Client: The target is a Knr4/Smi1-like domain-containing protein.

Target sequence: MTDENRGARLRAAVAALRRAQARSPDLYRYLLGGAIDDETAAAAEADGVPRQFLAFCRVLDGADCGPSVQLFGLEEAEEHQYYCEPVDGSPLPLSPEKLFCVGMIHGTPVFLDRTGGGVLGIPEEHREWFEAERFEHLAQGLDTFFLERLATPEYARLALVDDELVAHDDWLKLLGRAGLAD

Starting minibinder: MTKEEKQQFKDYVHKKANKDFSKVAKTVRESNFESEEGAEFYIAEKFLRIMGQIIDPLTFVILKLGVKEKEDLEFLKQLAIEAEEIFVKIVLN

Co-folded model of the target and the binder:
């Protein structure tokens, strides 16, 4: 899939989700963020925020995907870059020069790799991010991560949703109503 | 830790808790939840997430700065308690 095709698919998926949310007064209203404008993106890029993240935020500025999964919008991402800082005694190669924190899965950070553009997470067996010895590769980019892991039935496997969480997971309900959970 | 460092961490925790829990309270007021159970789930989920995000930088401070004194560790634990108190004040009352 080309970058242009992937961008079009992202915009279409987000549009479907926004229409479903508008039809869903029973779901909380802030599952999906807005979209940042050109001026906001340019200022953030000048401050060192990765272009790939800003391009994503121009389509979807954060998503609160339920109890286990969150994509940060720009403002919230800027508040959570401390996860990228090296931790003494940690074998994980953390670096604010090489990583940018873009969200959380199960209480551990999700990173964008500044050099390769991939999306990295913390292997599931760790309770704290700094305990891991290696990153887990989640996707080749943010568009792919969203389209293949969050905006599909794979979300349920990623979120480790049990029966109680399924009954109350507004993101799963939203996916179903958007025609993305099939 | 110095008295100034302790005040900086206290200011950080109070500012973040007030900001984030105020957003939760706003969302609860503005959302048209179909049931009390749905609203309660949202509140519980956000409480746990926000508390984790408050605790994580305190954990980072302990590990990176080598905080070893029992009194300093108890101070950082007390900040988490204060964040919970702010949650109760803003979201539950």

Consultant: All structures and binding effects discussed here are computed predictions rather than measurements.

Client: The first round changes the binder with F41Y and Q53N. How does it compare with the start, our reference?

Consultant: Both sit on helix 2. F41 rests against target P67, L165 and H168, while Q53 hydrogen-bonds to target Q70 and contacts H80 and Y82. The variant ranks worse. Y41 loses P67, N53 loses the hydrogen bonds, and binder K19 loses its salt bridges. Asparagine may be too short to reach Q70, but either change could be responsible.

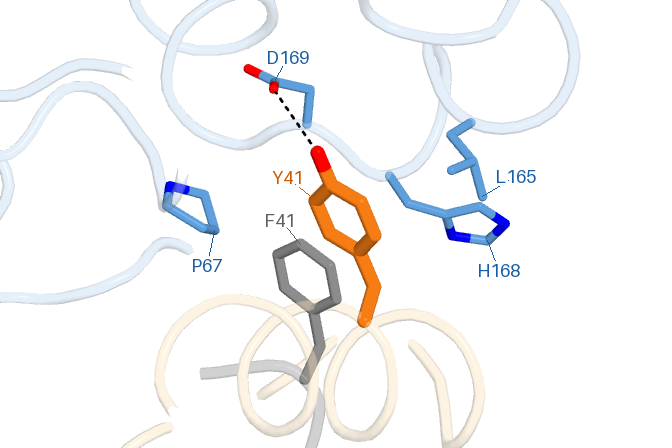
F41Y near target P67, L165, H168 and D169, with the old side chain gray, the new one orange and target residues blue. Dashes in these pictures mark polar contacts in a single prediction; some don't hold up in repeat predictions, and the text doesn't count them.

Client: What about D56L with F60S?

Consultant: Further along helix 2, D56 hydrogen-bonds to target Y83 and lies against W129, close to the similarly charged E128. F60 touches target E85 and V87. Predicted affinity is far lower. The binder cannot be placed reliably on the target, so there are no new contacts to interpret.

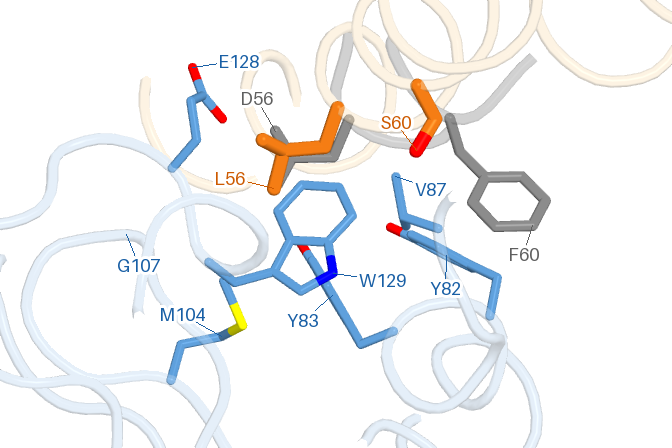
D56L and F60S, laid onto the reference pose, near target Y82, Y83, V87 and W129.

Client: And T27F with E45N?

Consultant: T27, on helix 1, touches target Y28 and Y30. E45, on helix 2, meets target P67 near the acidic D64. This pair ranks worse. N45 keeps P67 and F27 spreads across target residues 27 to 30, but binder S31 and F33 lose Y28, and binder F41 loses P67. The bulky ring may displace its neighbours, though the effects of the changes cannot be separated.

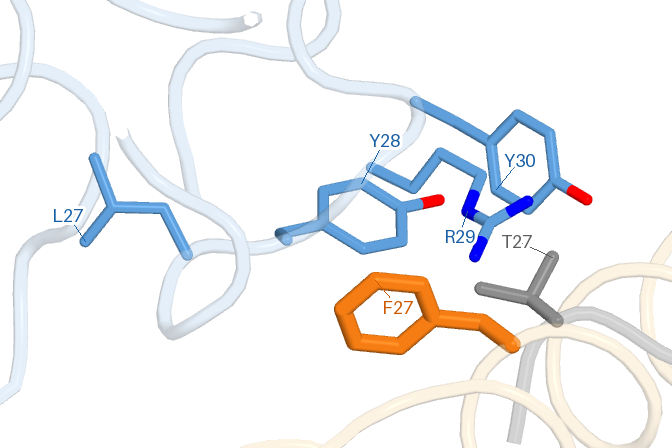
T27F beside target L27, Y28, R29 and Y30.

Client: What does D56L do alone?

Consultant: It replaces the aspartate that bonds to target Y83, this time keeping binder F60. The design ranks far worse, again with no reliable placement. This change is therefore damaging by itself, which suggests that the hydrogen bond outweighs any repulsion from target E128.

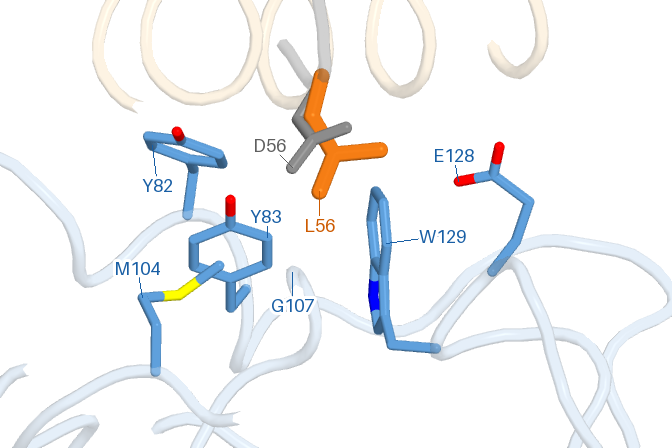
D56L, laid onto the reference pose, near target Y83, E128 and W129.

Client: How does E45T fare?

Consultant: This is the glutamate touching target P67 beside D64. Predicted affinity is higher, and the E45T design becomes the reference. Threonine keeps the P67 contact without putting a negative charge next to D64, which probably explains the gain. E45N also removes that charge, so its benefit may be masked by T27F, or asparagine may fit less well.

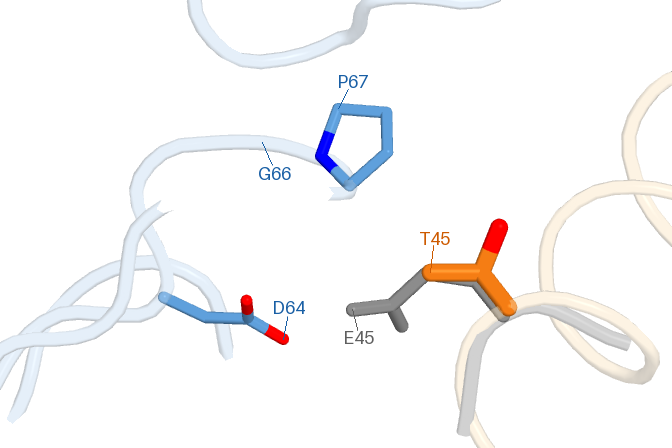
E45T beside target D64, G66 and P67.

Client: What happens when G38A and P57F are added?

Consultant: Both are on helix 2, where G38 has no consistent target contact and P57 leans on target Y82. The result ranks far better and becomes the reference, with E45T retained. A38 still has no regular partner, and F57 lies against Y82. Elsewhere, binder Y12 gains a hydrogen bond to the backbone of target E79, and binder K16 and Q53 gain bonds to target H80. Glycine and proline both tend to destabilize helices, so replacing them may steady helix 2, and phenylalanine offers Y82 an aromatic surface. Neither change can be credited alone.

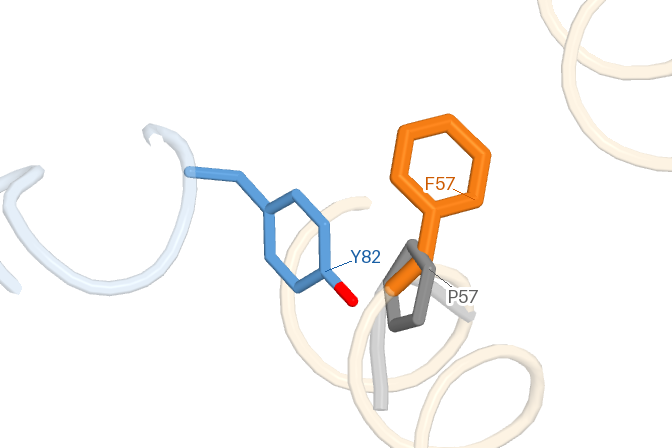
P57F beside target Y82.

Client: What does E30M do to that reference?

Consultant: E30, on helix 1, hydrogen-bonds to target Y30. The ranking is about the same, so the reference stays. Methionine only grazes target R29 and Y30, suggesting that the lost bond contributes little.

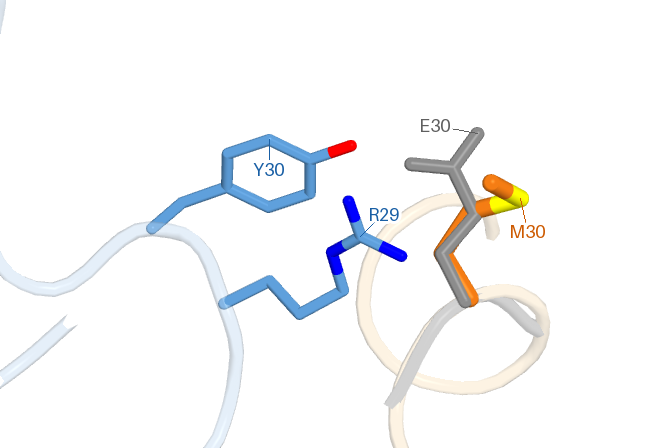
E30M near target R29 and Y30.

Client: And K19R?

Consultant: K19, on helix 1, forms salt bridges with target E75 and E79. Predicted affinity hardly moves, and the change is not kept. Arginine preserves the bridges and adds some packing against E75. Either positive side chain seems to suit this acidic patch.

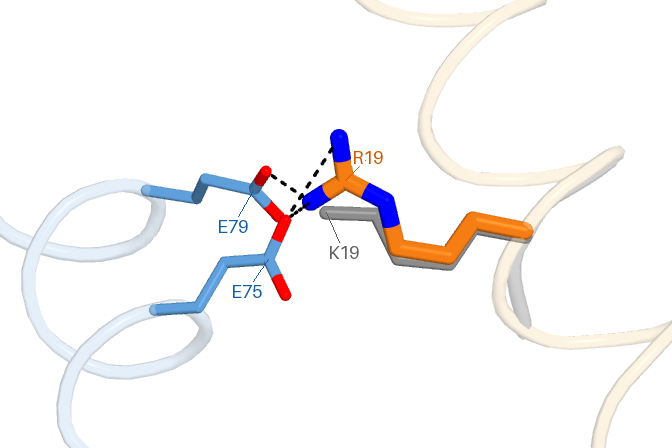
K19R beside target E75 and E79.

Client: How about E30D?

Consultant: It shortens the side chain that bonds to target Y30. The variant ranks level with the reference, which stands. Aspartate keeps the hydrogen bond and rests against Y30. Taken with methionine, this points to a tolerant position.

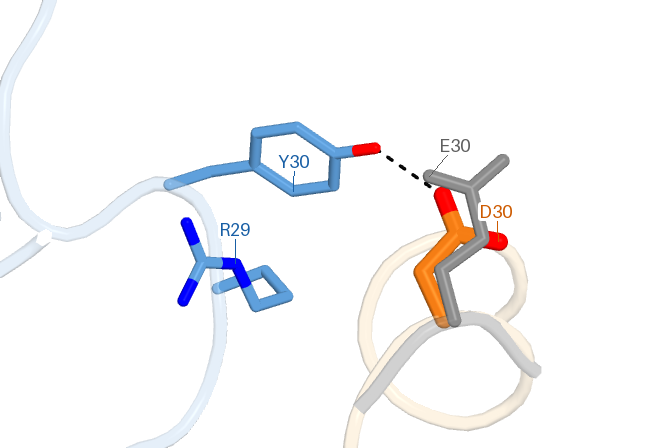
E30D near target R29 and Y30.

Client: The next round pairs Y12R with T27I. What follows?

Consultant: On helix 1, Y12 touches target E79 and bonds to its backbone, while T27 contacts target Y28 and Y30. Predicted affinity is essentially unchanged, and neither change is carried forward. R12 retains the backbone bond, I27 retains the tyrosine contacts, and binder D20 now sits near the like charge of E79. The replacements appear to do much the same jobs as the originals.

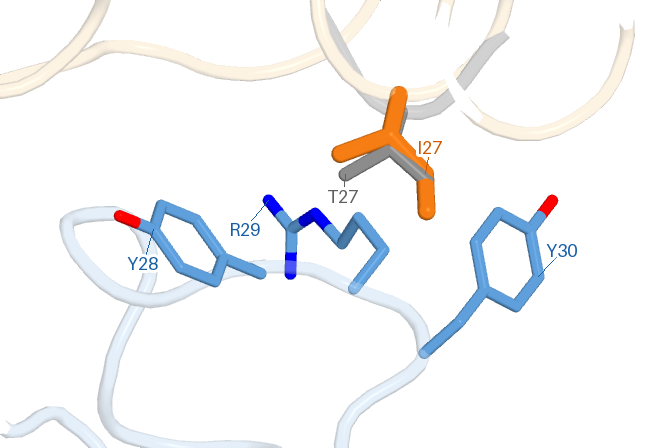
T27I beside target Y28, R29 and Y30.

Client: What about E34L together with D56L?

Consultant: E34, in the binder's loop, forms a salt bridge with target K173 but lies near the acidic D26. D56 still bonds to target Y83. This design ranks far worse. L34 touches D26 and gives up the bridge, while L56 contacts target Y83 and W129 without the hydrogen bond. Binder Q53 also loses target H80, and binder F41 loses target P67. Given its effect alone, D56L is the likely main cause.

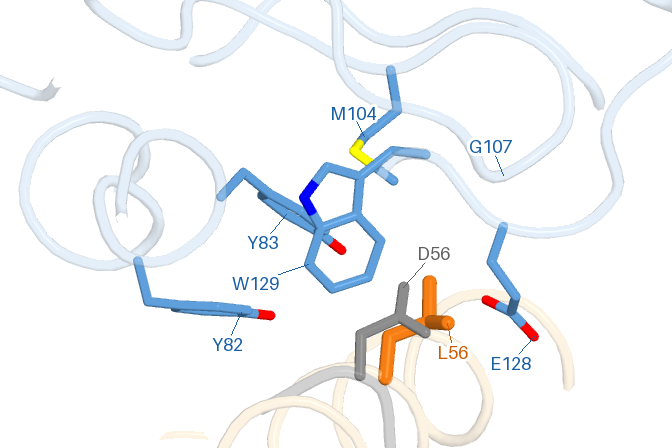
D56L among target Y82, Y83, E128 and W129.

Client: And D56F?

Consultant: An aromatic ring replaces the aspartate held against target Y83 and W129. Predicted affinity is far lower. F56 reaches target Y82, Y83, P109 and W129, but the Y83 hydrogen bond is gone and binder Q53 again loses target H80. Broader hydrophobic contact apparently cannot replace a small polar group here.

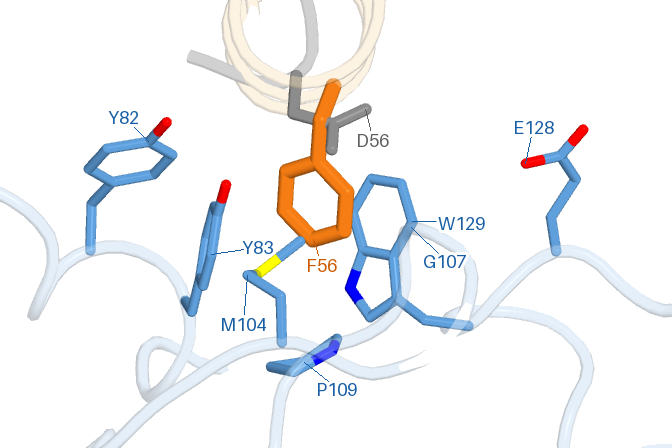
D56F among target Y82, Y83, P109 and W129.

Client: Where does R49W land?

Consultant: R49, on helix 2, forms a salt bridge with target D64, bonds to the G66 backbone and touches Q70. The variant ranks about the same, so arginine stays. Tryptophan lies across target D64, P67, V69 and Q70 and bonds to the P67 backbone. These contacts may compensate for the lost charge pair.

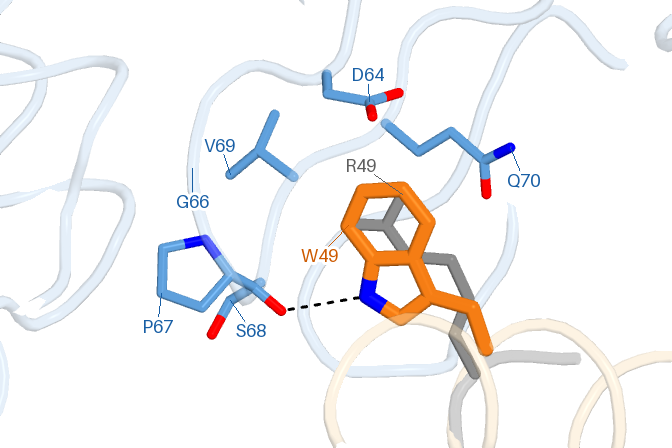
R49W near target D64, G66, P67, V69 and Q70.

Client: What does K26L do?

Consultant: K26, on helix 1, only brushes target Y30. Predicted affinity holds steady, and the reference is unchanged. Leucine settles against Y30, but that added contact seems to be worth little.

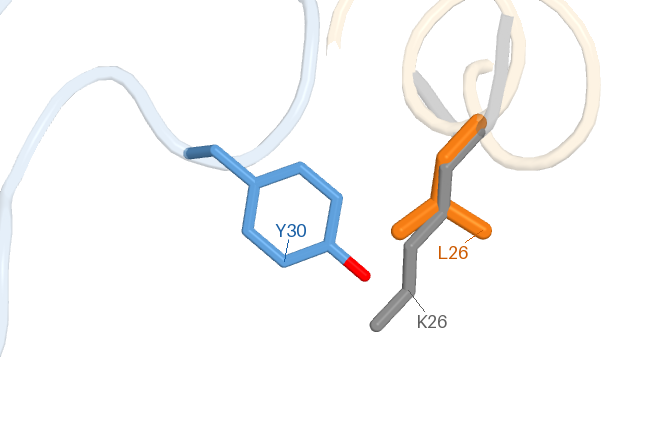
K26L beside target Y30.

Client: And K26E?

Consultant: This reverses the charge on the same lysine at the edge of target Y30. It ranks neither better nor worse and is set aside. Glutamate hydrogen-bonds to Y30, and binder K23 now touches that ring too. As with leucine, more contact with Y30 brings no evident reward.

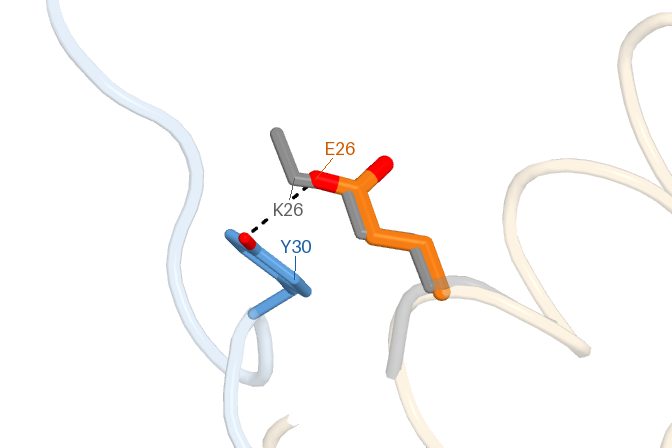
K26E beside target Y30.

Client: How does E34S compare?

Consultant: E34 is the loop residue attracted to target K173 and close to target D26. Predicted affinity is similar, so the reference holds. Serine makes no lasting target contact. Losing an attraction and a repulsion together may roughly cancel, or both may be weak.

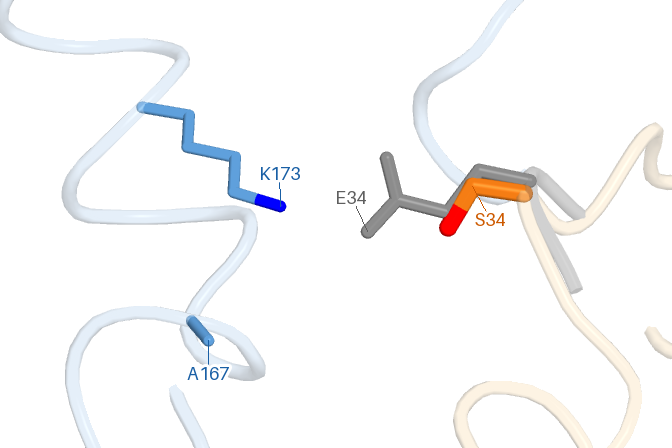
E34S near target A167 and K173.

Client: What about Y12S with Y42Q?

Consultant: Y12 bonds to the backbone of target E79, and Y42, on helix 2, rests on target Y28. The ranking barely shifts, and both tyrosines stay. S12 lets go of the target, while Q42 still meets Y28. Binder N32 gains a backbone hydrogen bond with target P25, but binder E34 loses its salt bridge and binder Q53 its bond to target H80. The gains and losses may balance.

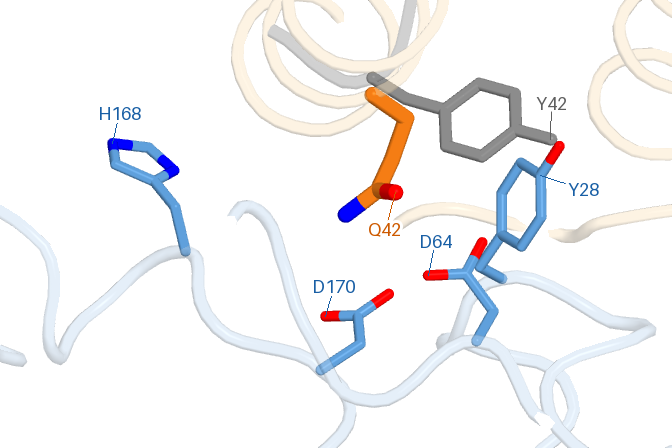
Y42Q near target Y28, D64, H168 and D170.

Client: And F60I?

Consultant: In the reference, F60 on helix 2 contacts target Y82, E85 and W129. Predicted affinity is about the same, and phenylalanine is retained. Isoleucine keeps Y82 and W129, while binder K64 packs against E85 and bonds to the backbone of target P86. A hydrophobic side chain without a ring seems sufficient.

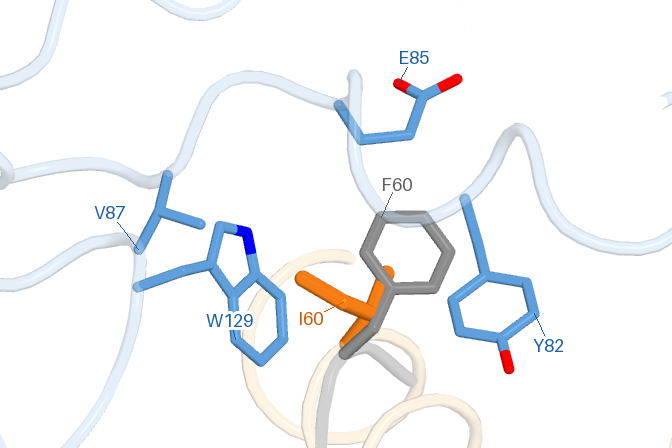
F60I among target Y82, E85, V87 and W129.

Client: Which design is best overall?

Consultant: The reference carrying G38A, E45T and P57F. It ranks far better than the start, and its interface is predicted with confidence.

Final sequence: MTKEEKQQFKDYVHKKANKDFSKVAKTVRESNFESEEAAEFYIATKFLRIMGQIIDFLTFVILKLGVKEKEDLEFLKQLAIEAEEIFVKIVLN

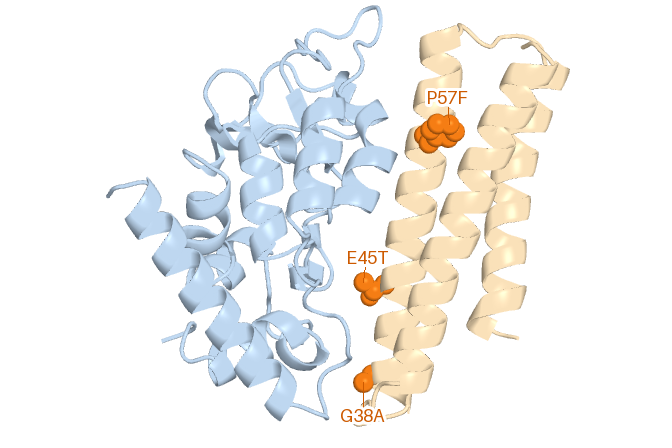
The whole final complex, with the target pale blue, the binder pale orange and the side chains that differ from the start as orange spheres.

Client: So what does this target want from a binder?

Consultant: The predictions favor a binder whose helix 2 carries most of the interface. The clearest preference is for aspartate at binder position 56, hydrogen-bonded to target Y83. They also favor a small neutral threonine at 45, near target D64, and alanine at 38 together with phenylalanine at 57, the latter against target Y82. Binder F41, on target P67, L165 and H168, and binder Q53, bonded to target Q70, are best kept, although they are only tested as a pair.

Other binder positions allow a choice: lysine or arginine at 19 facing target E75 and E79, arginine or tryptophan at 49, and phenylalanine or isoleucine at 60. Positions 12, 26, 30, 34 and 42 accept substitutions with little predicted effect, so an added contact need not mean a better design.

The predictions argue against leucine or phenylalanine at 56 and a negative charge at 45. Less certainly, since the evidence comes from paired changes, they also disfavor a bulky ring at 27 and helix-breaking residues at 38 and 57.